Minibinder design against a TerB family tellurite resistance protein

The target is a TerB family tellurite resistance protein from a Myxococcales bacterium.

Target sequence: MQRDRLKASLKHLGINPDDYRVIKLLPLVYVAWADGKMEDVQAERIHALASRHFELSADGVHVLDGWLKQRPSKAYFKEGLHDLHLLSMAEDDMEVDFSELPQLLAYAEAIARTTASALDQPEAVDPSEREALEEIARELMIDSGESWAQLLEELGNDK

Starting binder: SAAAREREVHRRAQAGVIALREEFTSPIENQLIFGFGLILRDMLRNPDREEAELRAKIESHYVNPTPARRALLEKQLQILRDLFELRRQ

In silico complex, binder last:
């Protein structure tokens, strides 16, 4: 039921549901396009991360390549980030592990820092990229009020 | 007793996460701390989890960490080690 709606959304974005893993790269793409352009060094790094840490099919790689060549619309990014959030909420452990979301944010931050050239400025991030990172973090967060309250209760209760 | 010790492990896990949230307040840090909390929940629910396995999982959340990110990582690893040490007593 919830999975059928997710599959329909992925298809709407041009993603075969079997290739859902490519959506995990969307935060990196969003950040790289934040100032209106995709730097070659950022695109190369996204490709390197994809090949090293993600199991993309040829069709998944094709989707990624399209994102890197032409900026997806804001609506596309919002729908795709929402799909990634839904994947992280799925109770099927074959979809996306909840613990992967922090890692995706770390990769996105590393992409934002790719254009920083000085060693003594390791956290220099363009304001537009910083804003994009914050937007991604908000879009990927579980409903923070209820989810945090539940997590903290579970940690403190030894029932 | 074993029951009292396990209650203390839970209390310290919760306190550790709360303390991290108070020190590290950005949206990205909040997400990293939430992921750490989920790892601690897994530890508390599954007595057979190994410290090395969970340490690797925590470390996987960090990619070429800046000094600020490394500070958060090191605190998470210290909390994990302290919890395992307490559980072994």

All structures and binding outcomes here are computed, and none has been tested by experiment.

Candidate 1. Given H10->R + R21->L + I28->L, the variant is expected to bind less well than the parent sequence, here the starting binder. In the parent, H10 on helix 1 lies against the target's L155 through D158, R21 rests on target W148, and I28 on helix 2 meets target L133. The variant has no reliably modelled complex, so the loss cannot be traced to one mutation.

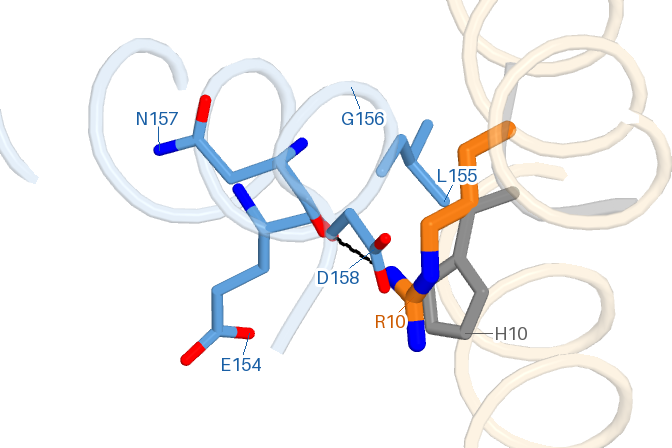
H10->R beside target residues E154 through D158, with the old side chain gray, the new one orange and the target blue. Dashes in these pictures mark polar contacts in a single prediction; the description keeps to bonds found in a majority of the models.

Candidate 2. L32->F + S60->N + H61->L: probably a wash for binding. On helix 2, F32 trades the target's P102 for A106. On helix 3, N60 keeps the backbone hydrogen bond to target Q103, while L61 only grazes the surface and cannot repeat the histidine's hydrogen bond to the target's S99 backbone. New contacts from binder Q31 and L38 may offset that loss. The parent sequence stays.

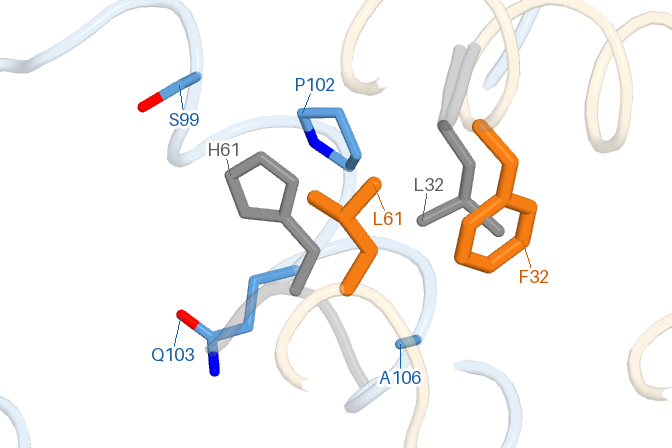
H61->L and L32->F with target S99, P102, Q103 and A106.

Candidate 3. If Q31->Y + R69->E is introduced, binding is predicted to improve. On helix 2, Y31 keeps the glutamine's contacts with target L101, P102 and L105 and extends to L140 and M141, a nonpolar patch that plausibly suits a ring better than an amide. On helix 4, position 69 exchanges a salt bridge with target E109 for one with R130, though its new negative charge sits near E109. Both mutations enter the parent sequence, with their separate contributions unknown.

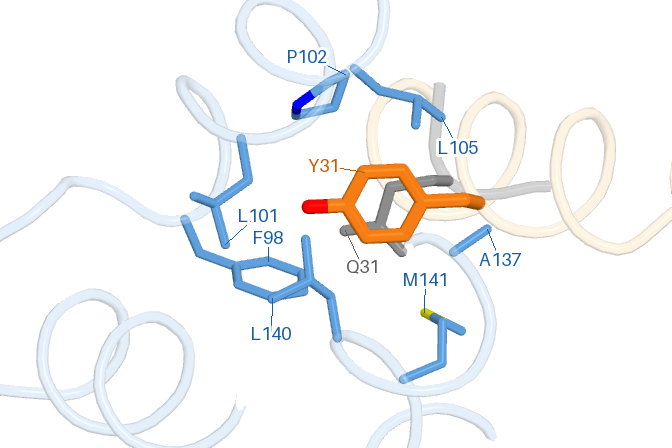
Q31->Y among target L101, P102, L105, L140 and M141.

Candidate 4. Following R21->M + Y31->N + D82->N, predicted affinity decreases relative to the parent sequence. N31 retains only L105 of the target's nonpolar patch, and leaving a short polar group there is a likely cost. M21 still meets target W148 and adds L152, while position 82 on helix 4 has no lasting target contact in either form. All three are dropped.

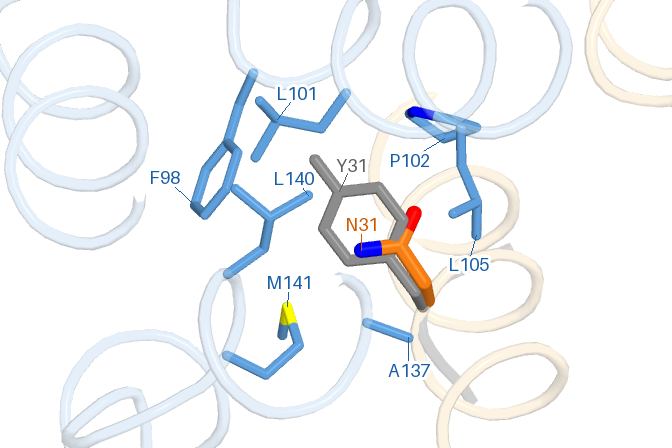
Y31->N with target L101, P102, L105, L140 and M141.

Candidate 5. Given F34->W + H61->Y + V63->A, the variant is expected to surpass the parent sequence. On helix 2, W34 keeps the target's M141, S147, W148 and L151 and also reaches H85. Y61 preserves the hydrogen bond to the target's S99 backbone and adds contact with Q103. In the following loop, A63 touches target A106 and E109 but loses a backbone hydrogen bond to R113. Broader aromatic contact may explain the gain, and all three mutations carry forward.

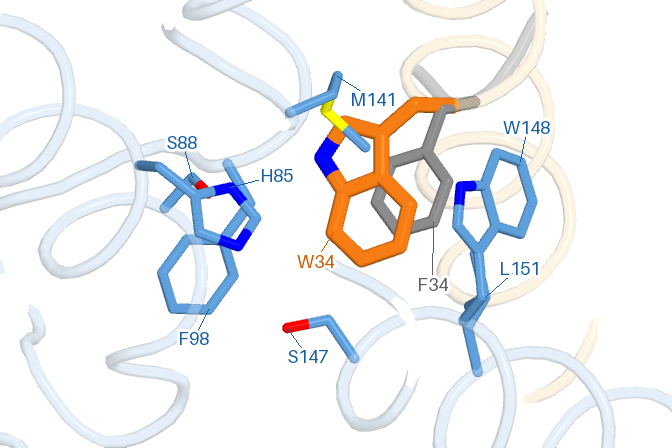
F34->W with target H85, M141, S147, W148 and L151.

Candidate 6. A13->L + R21->Q + R41->E: probable severe impairment of binding. No dependable complex emerges, and the parent sequence stands. Its R41, on helix 2, forms salt bridges with target E91 and E154, so a glutamate there would plausibly be repelled. The candidate also changes R21, which lies on target W148, and enlarges A13 near target L155, so charge reversal is only one possible cause.

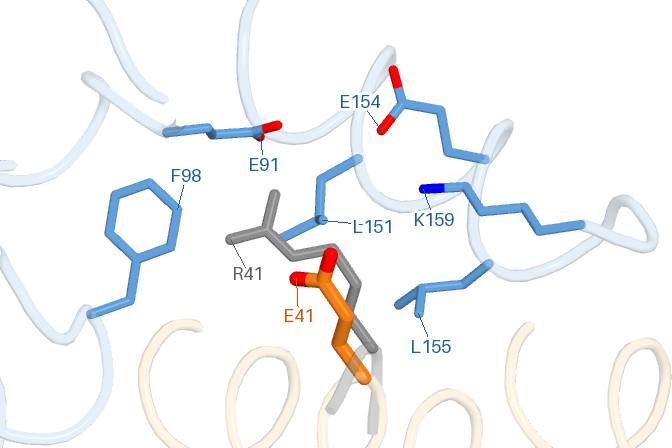
R41->E with target E91, L151 and E154.

Candidate 7. With H10->R + I33->T + W34->F, binding is predicted to weaken. R10 hydrogen bonds to the target backbone at E154 and N157 but leaves L155, and nearby binder residues R7 and Q14 also lose contacts. T33 offers target W148 less nonpolar surface than isoleucine does. F34 keeps the main aromatic site, exchanging target H85 for M89 and F98. A looser helix 1 may contribute, and none of the mutations is kept.

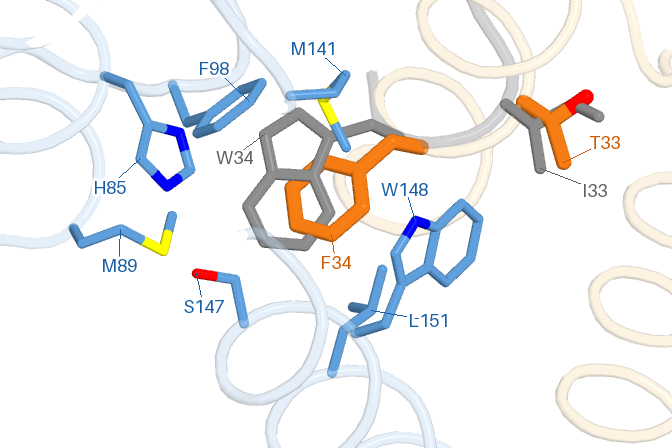
W34->F and I33->T with target H85, M89, F98, M141, W148 and L151.

Candidate 8. Predicted affinity increases following Y31->V alone. Valine gives up the tyrosine's hydrogen bond to the target's L101 backbone and its contact with L140, but sits against L101, P102, L105, A137 and M141. Binder L38 also gains target L151, while binder E69 loses its salt bridge to R130. A compact, wholly nonpolar side chain apparently fits this patch better than a large ring. V31 joins the parent sequence.

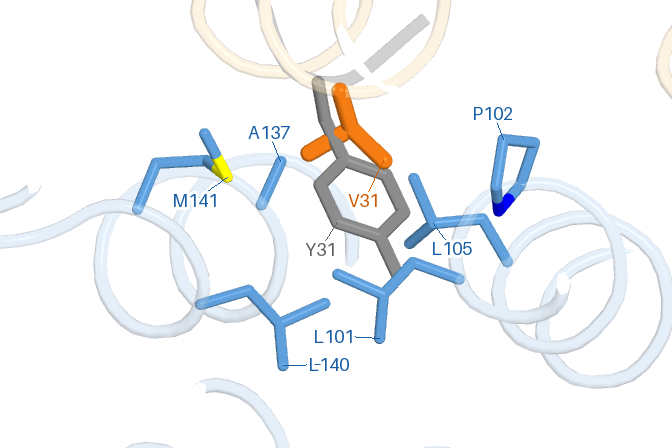
Y31->V with target L101, P102, L105, A137, L140 and M141.

Candidate 9. Given L32->K, the variant is expected to match the parent sequence. The leucine only brushes target P102, whereas lysine forms a salt bridge with target E109. The pairing brings no clear benefit, perhaps because binder E69 now also lies near E109 and binder Y61 loses target Q103. The parent keeps L32.

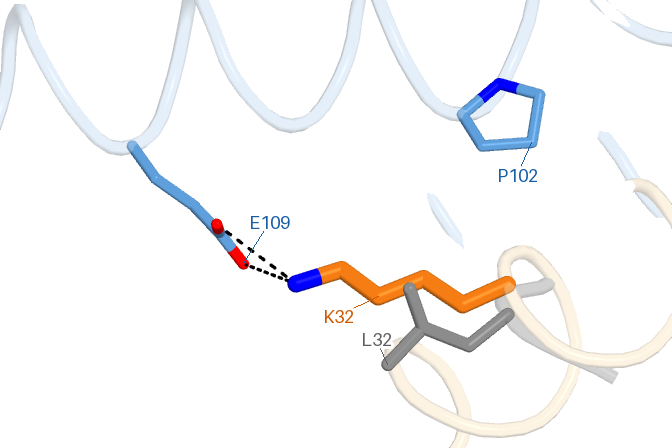
L32->K with target P102 and E109.

Candidate 10. S26->T + L32->K + W34->Y: probable improvement in binding. Y34 holds the target's M141, S147, W148 and L151 and trades M89 for F98, which binder V31 now touches too. K32 again pairs with target E109, and loop position 26 has no steady contact before or after. Since L32->K alone makes little difference, the fit of Y34 is a reasonable explanation, though T26 or the combination could matter. All three enter the parent sequence.

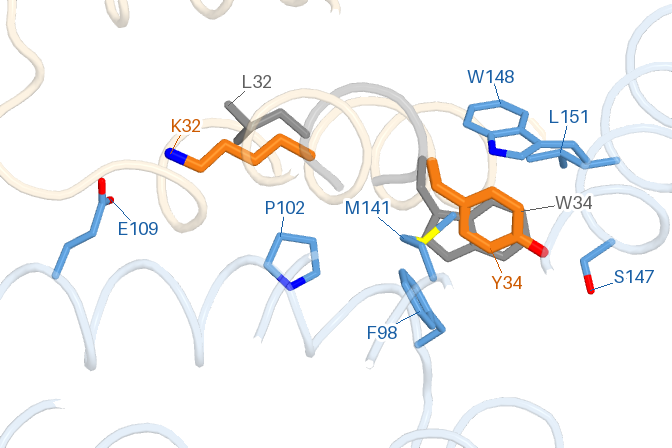
W34->Y and L32->K with target F98, E109, M141, S147, W148 and L151.

Candidate 11. If R45->D is introduced, modelled binding stays about the same. R45 on helix 2 forms a salt bridge with target E154, and the aspartate makes no lasting contact. That bridge appears dispensable, possibly because binder R41 also pairs with E154. The parent sequence retains R45.

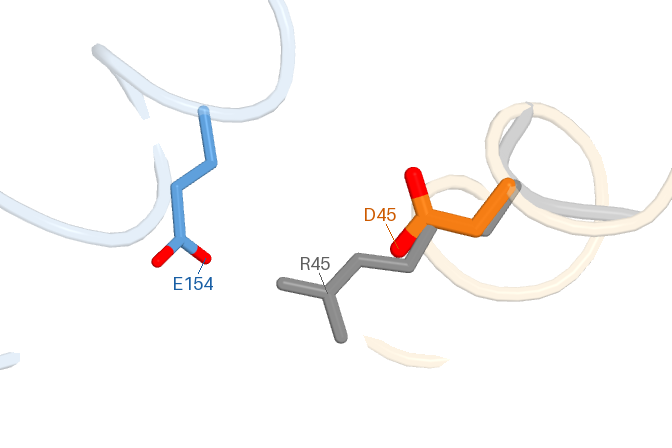
R45->D with target E154.

Candidate 12. Following V31->Q + E69->R, predicted affinity falls sharply. The complex cannot be modelled with confidence, and the parent sequence stays. Glutamine would return a polar group to the target patch of F98, P102, L105, A137 and M141, while arginine would put a positive charge where E69 pairs with target R113. Both residues are accommodated in the starting binder, so their effect seems to depend on the mutations made since.

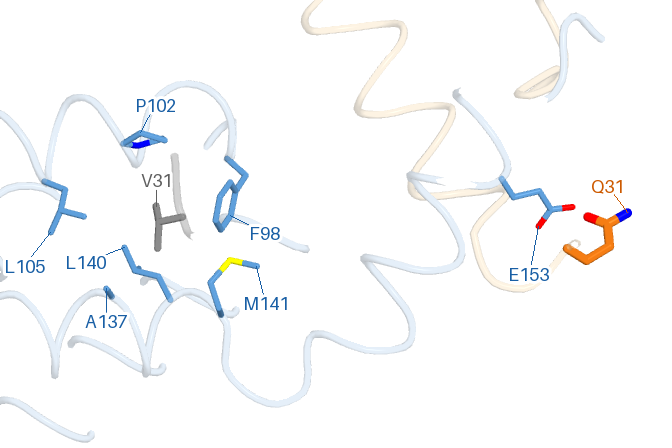
V31->Q, laid onto the parent's pose, with target F98, P102, L105, A137 and M141.

Candidate 13. Given S60->F, the variant is expected to fall short of the parent sequence. The ring keeps target Q103 and adds Y107, but binder K57 loses its hydrogen bond and other contact with target S99, and binder Y61 also loses contact there. The added bulk probably shifts helix 3 away from S99 at a cost greater than the gain. S60 stays.

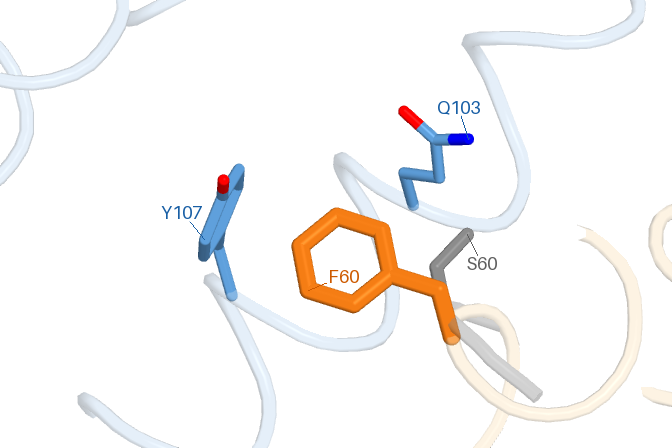
S60->F with target Q103 and Y107.

Candidate 14. H10->M: probably no real change in binding. Methionine covers the same target stretch as histidine, L155 through D158, although binder R7 loses D158 and binder Y61 loses contact with S99. This suggests that position 10 supplies surface contact without needing the histidine ring. The parent sequence is unchanged.

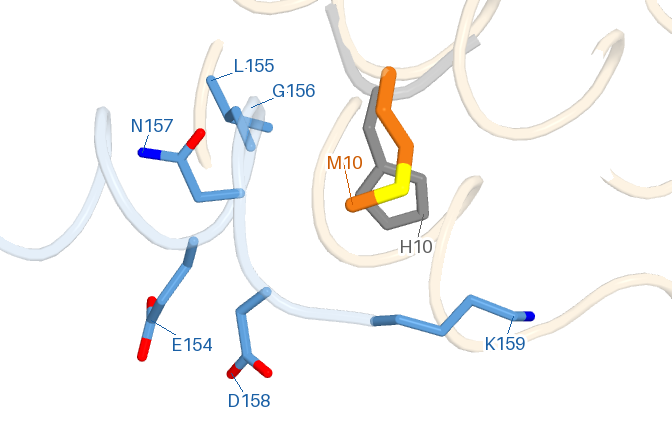
H10->M with target L155, G156, N157 and D158.

Candidate 15. If A13->V + P27->F + K57->L is introduced, binding is predicted to weaken greatly. There is no trustworthy complex to inspect, and the mutations are dropped. Leucine cannot reproduce K57's salt bridge to target D97 or its hydrogen bond to S99. Phenylalanine replaces a compact proline at the start of helix 2, against target R138, and valine adds bulk near target L155. Any of these could contribute.

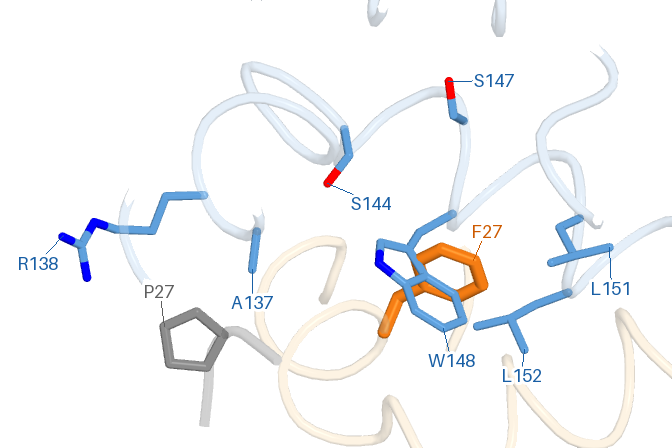
P27->F, laid onto the parent's pose, with target A137, R138, S144 and W148.

Candidate 16. Predicted affinity drops steeply following E6->R + R21->Q + I33->Y. Q21 loses the arginine's contact with target W148, although Y33 still touches that ring. Position 6 goes from grazing target D158 to no steady contact, and binder R7 and H10 lose their contacts at the target's N157 and D158. Helix 1 seems to loosen at both ends, though the responsible mutation is unclear. The parent sequence stands.

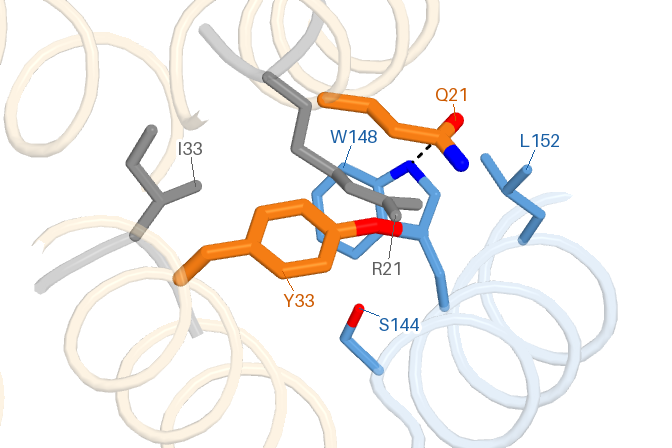
I33->Y and R21->Q with target S144, W148 and L152.

Candidate 17. Given R21->E + V31->I + R45->Y, the variant is expected to bind less well than the parent sequence. E21 still touches target W148, but lacks the positive charge that can favor arginine against an aromatic ring. I31 gains target L140 and loses P102 and A137. Y45 replaces the salt bridge to target E154 with hydrogen bonds to the E154 and N157 backbone. These exchanges do not single out a cause, and none is kept.

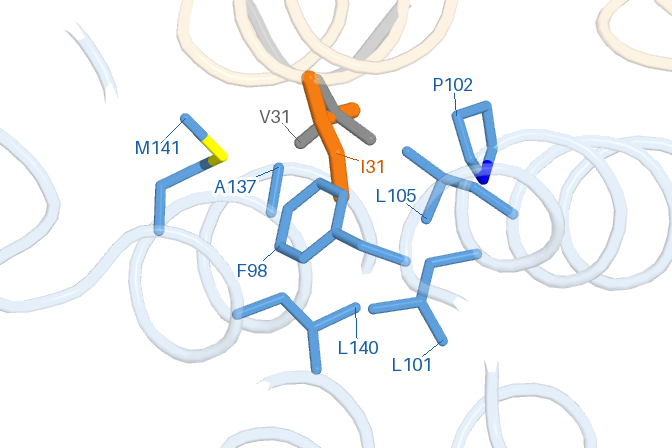
V31->I with target F98, P102, L105, A137, L140 and M141.

The best design overall is candidate 10, which is predicted to bind far better than the starting binder and has a confidently modelled interface. It carries S26->T + Q31->V + L32->K + F34->Y + H61->Y + V63->A + R69->E.

Final binder: SAAAREREVHRRAQAGVIALREEFTTPIENVKIYGFGLILRDMLRNPDREEAELRAKIESYYANPTPAERALLEKQLQILRDLFELRRQ

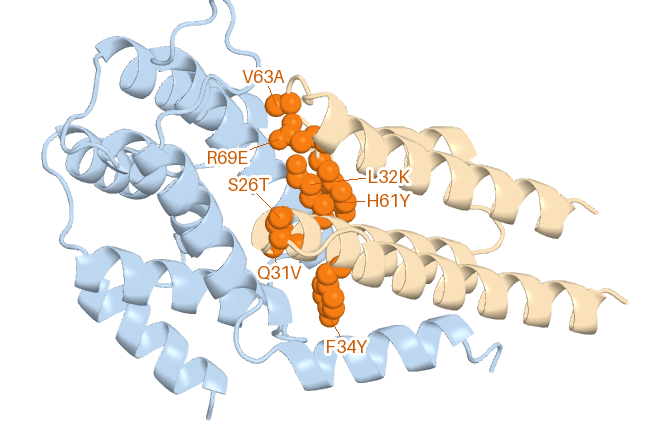
The whole final complex, with the target pale blue, the binder pale orange and side chains that differ from the start as orange spheres.

The predictions favor a nonpolar center built on binder helix 2. The best-supported choice is a compact valine at position 31, against target F98, P102, L105, A137 and M141. Position 34 suits an aromatic residue against target M141, W148 and L151, with tyrosine in the best design. Binder V17, R21 and I33 also cover target W148. Every candidate that replaces R21 fares worse, though always with other mutations present.

Around that center, the predictions favor keeping binder R41 opposite target E154, K57 by target D97 and S99, and Y61 hydrogen bonded to the target's S99 backbone. Binder E69 pairs with target R113, but its value is never tested alone. Positions 10, 32 and 45 each tolerate a substitution with little predicted change.

They argue against a bulky ring at position 60 and, less directly, against polar amides at 31, charge reversal at 41 or of E69, and enlarging A13 or P27. An added peripheral contact or salt bridge does not by itself raise predicted affinity, especially when existing contacts loosen to make room for it.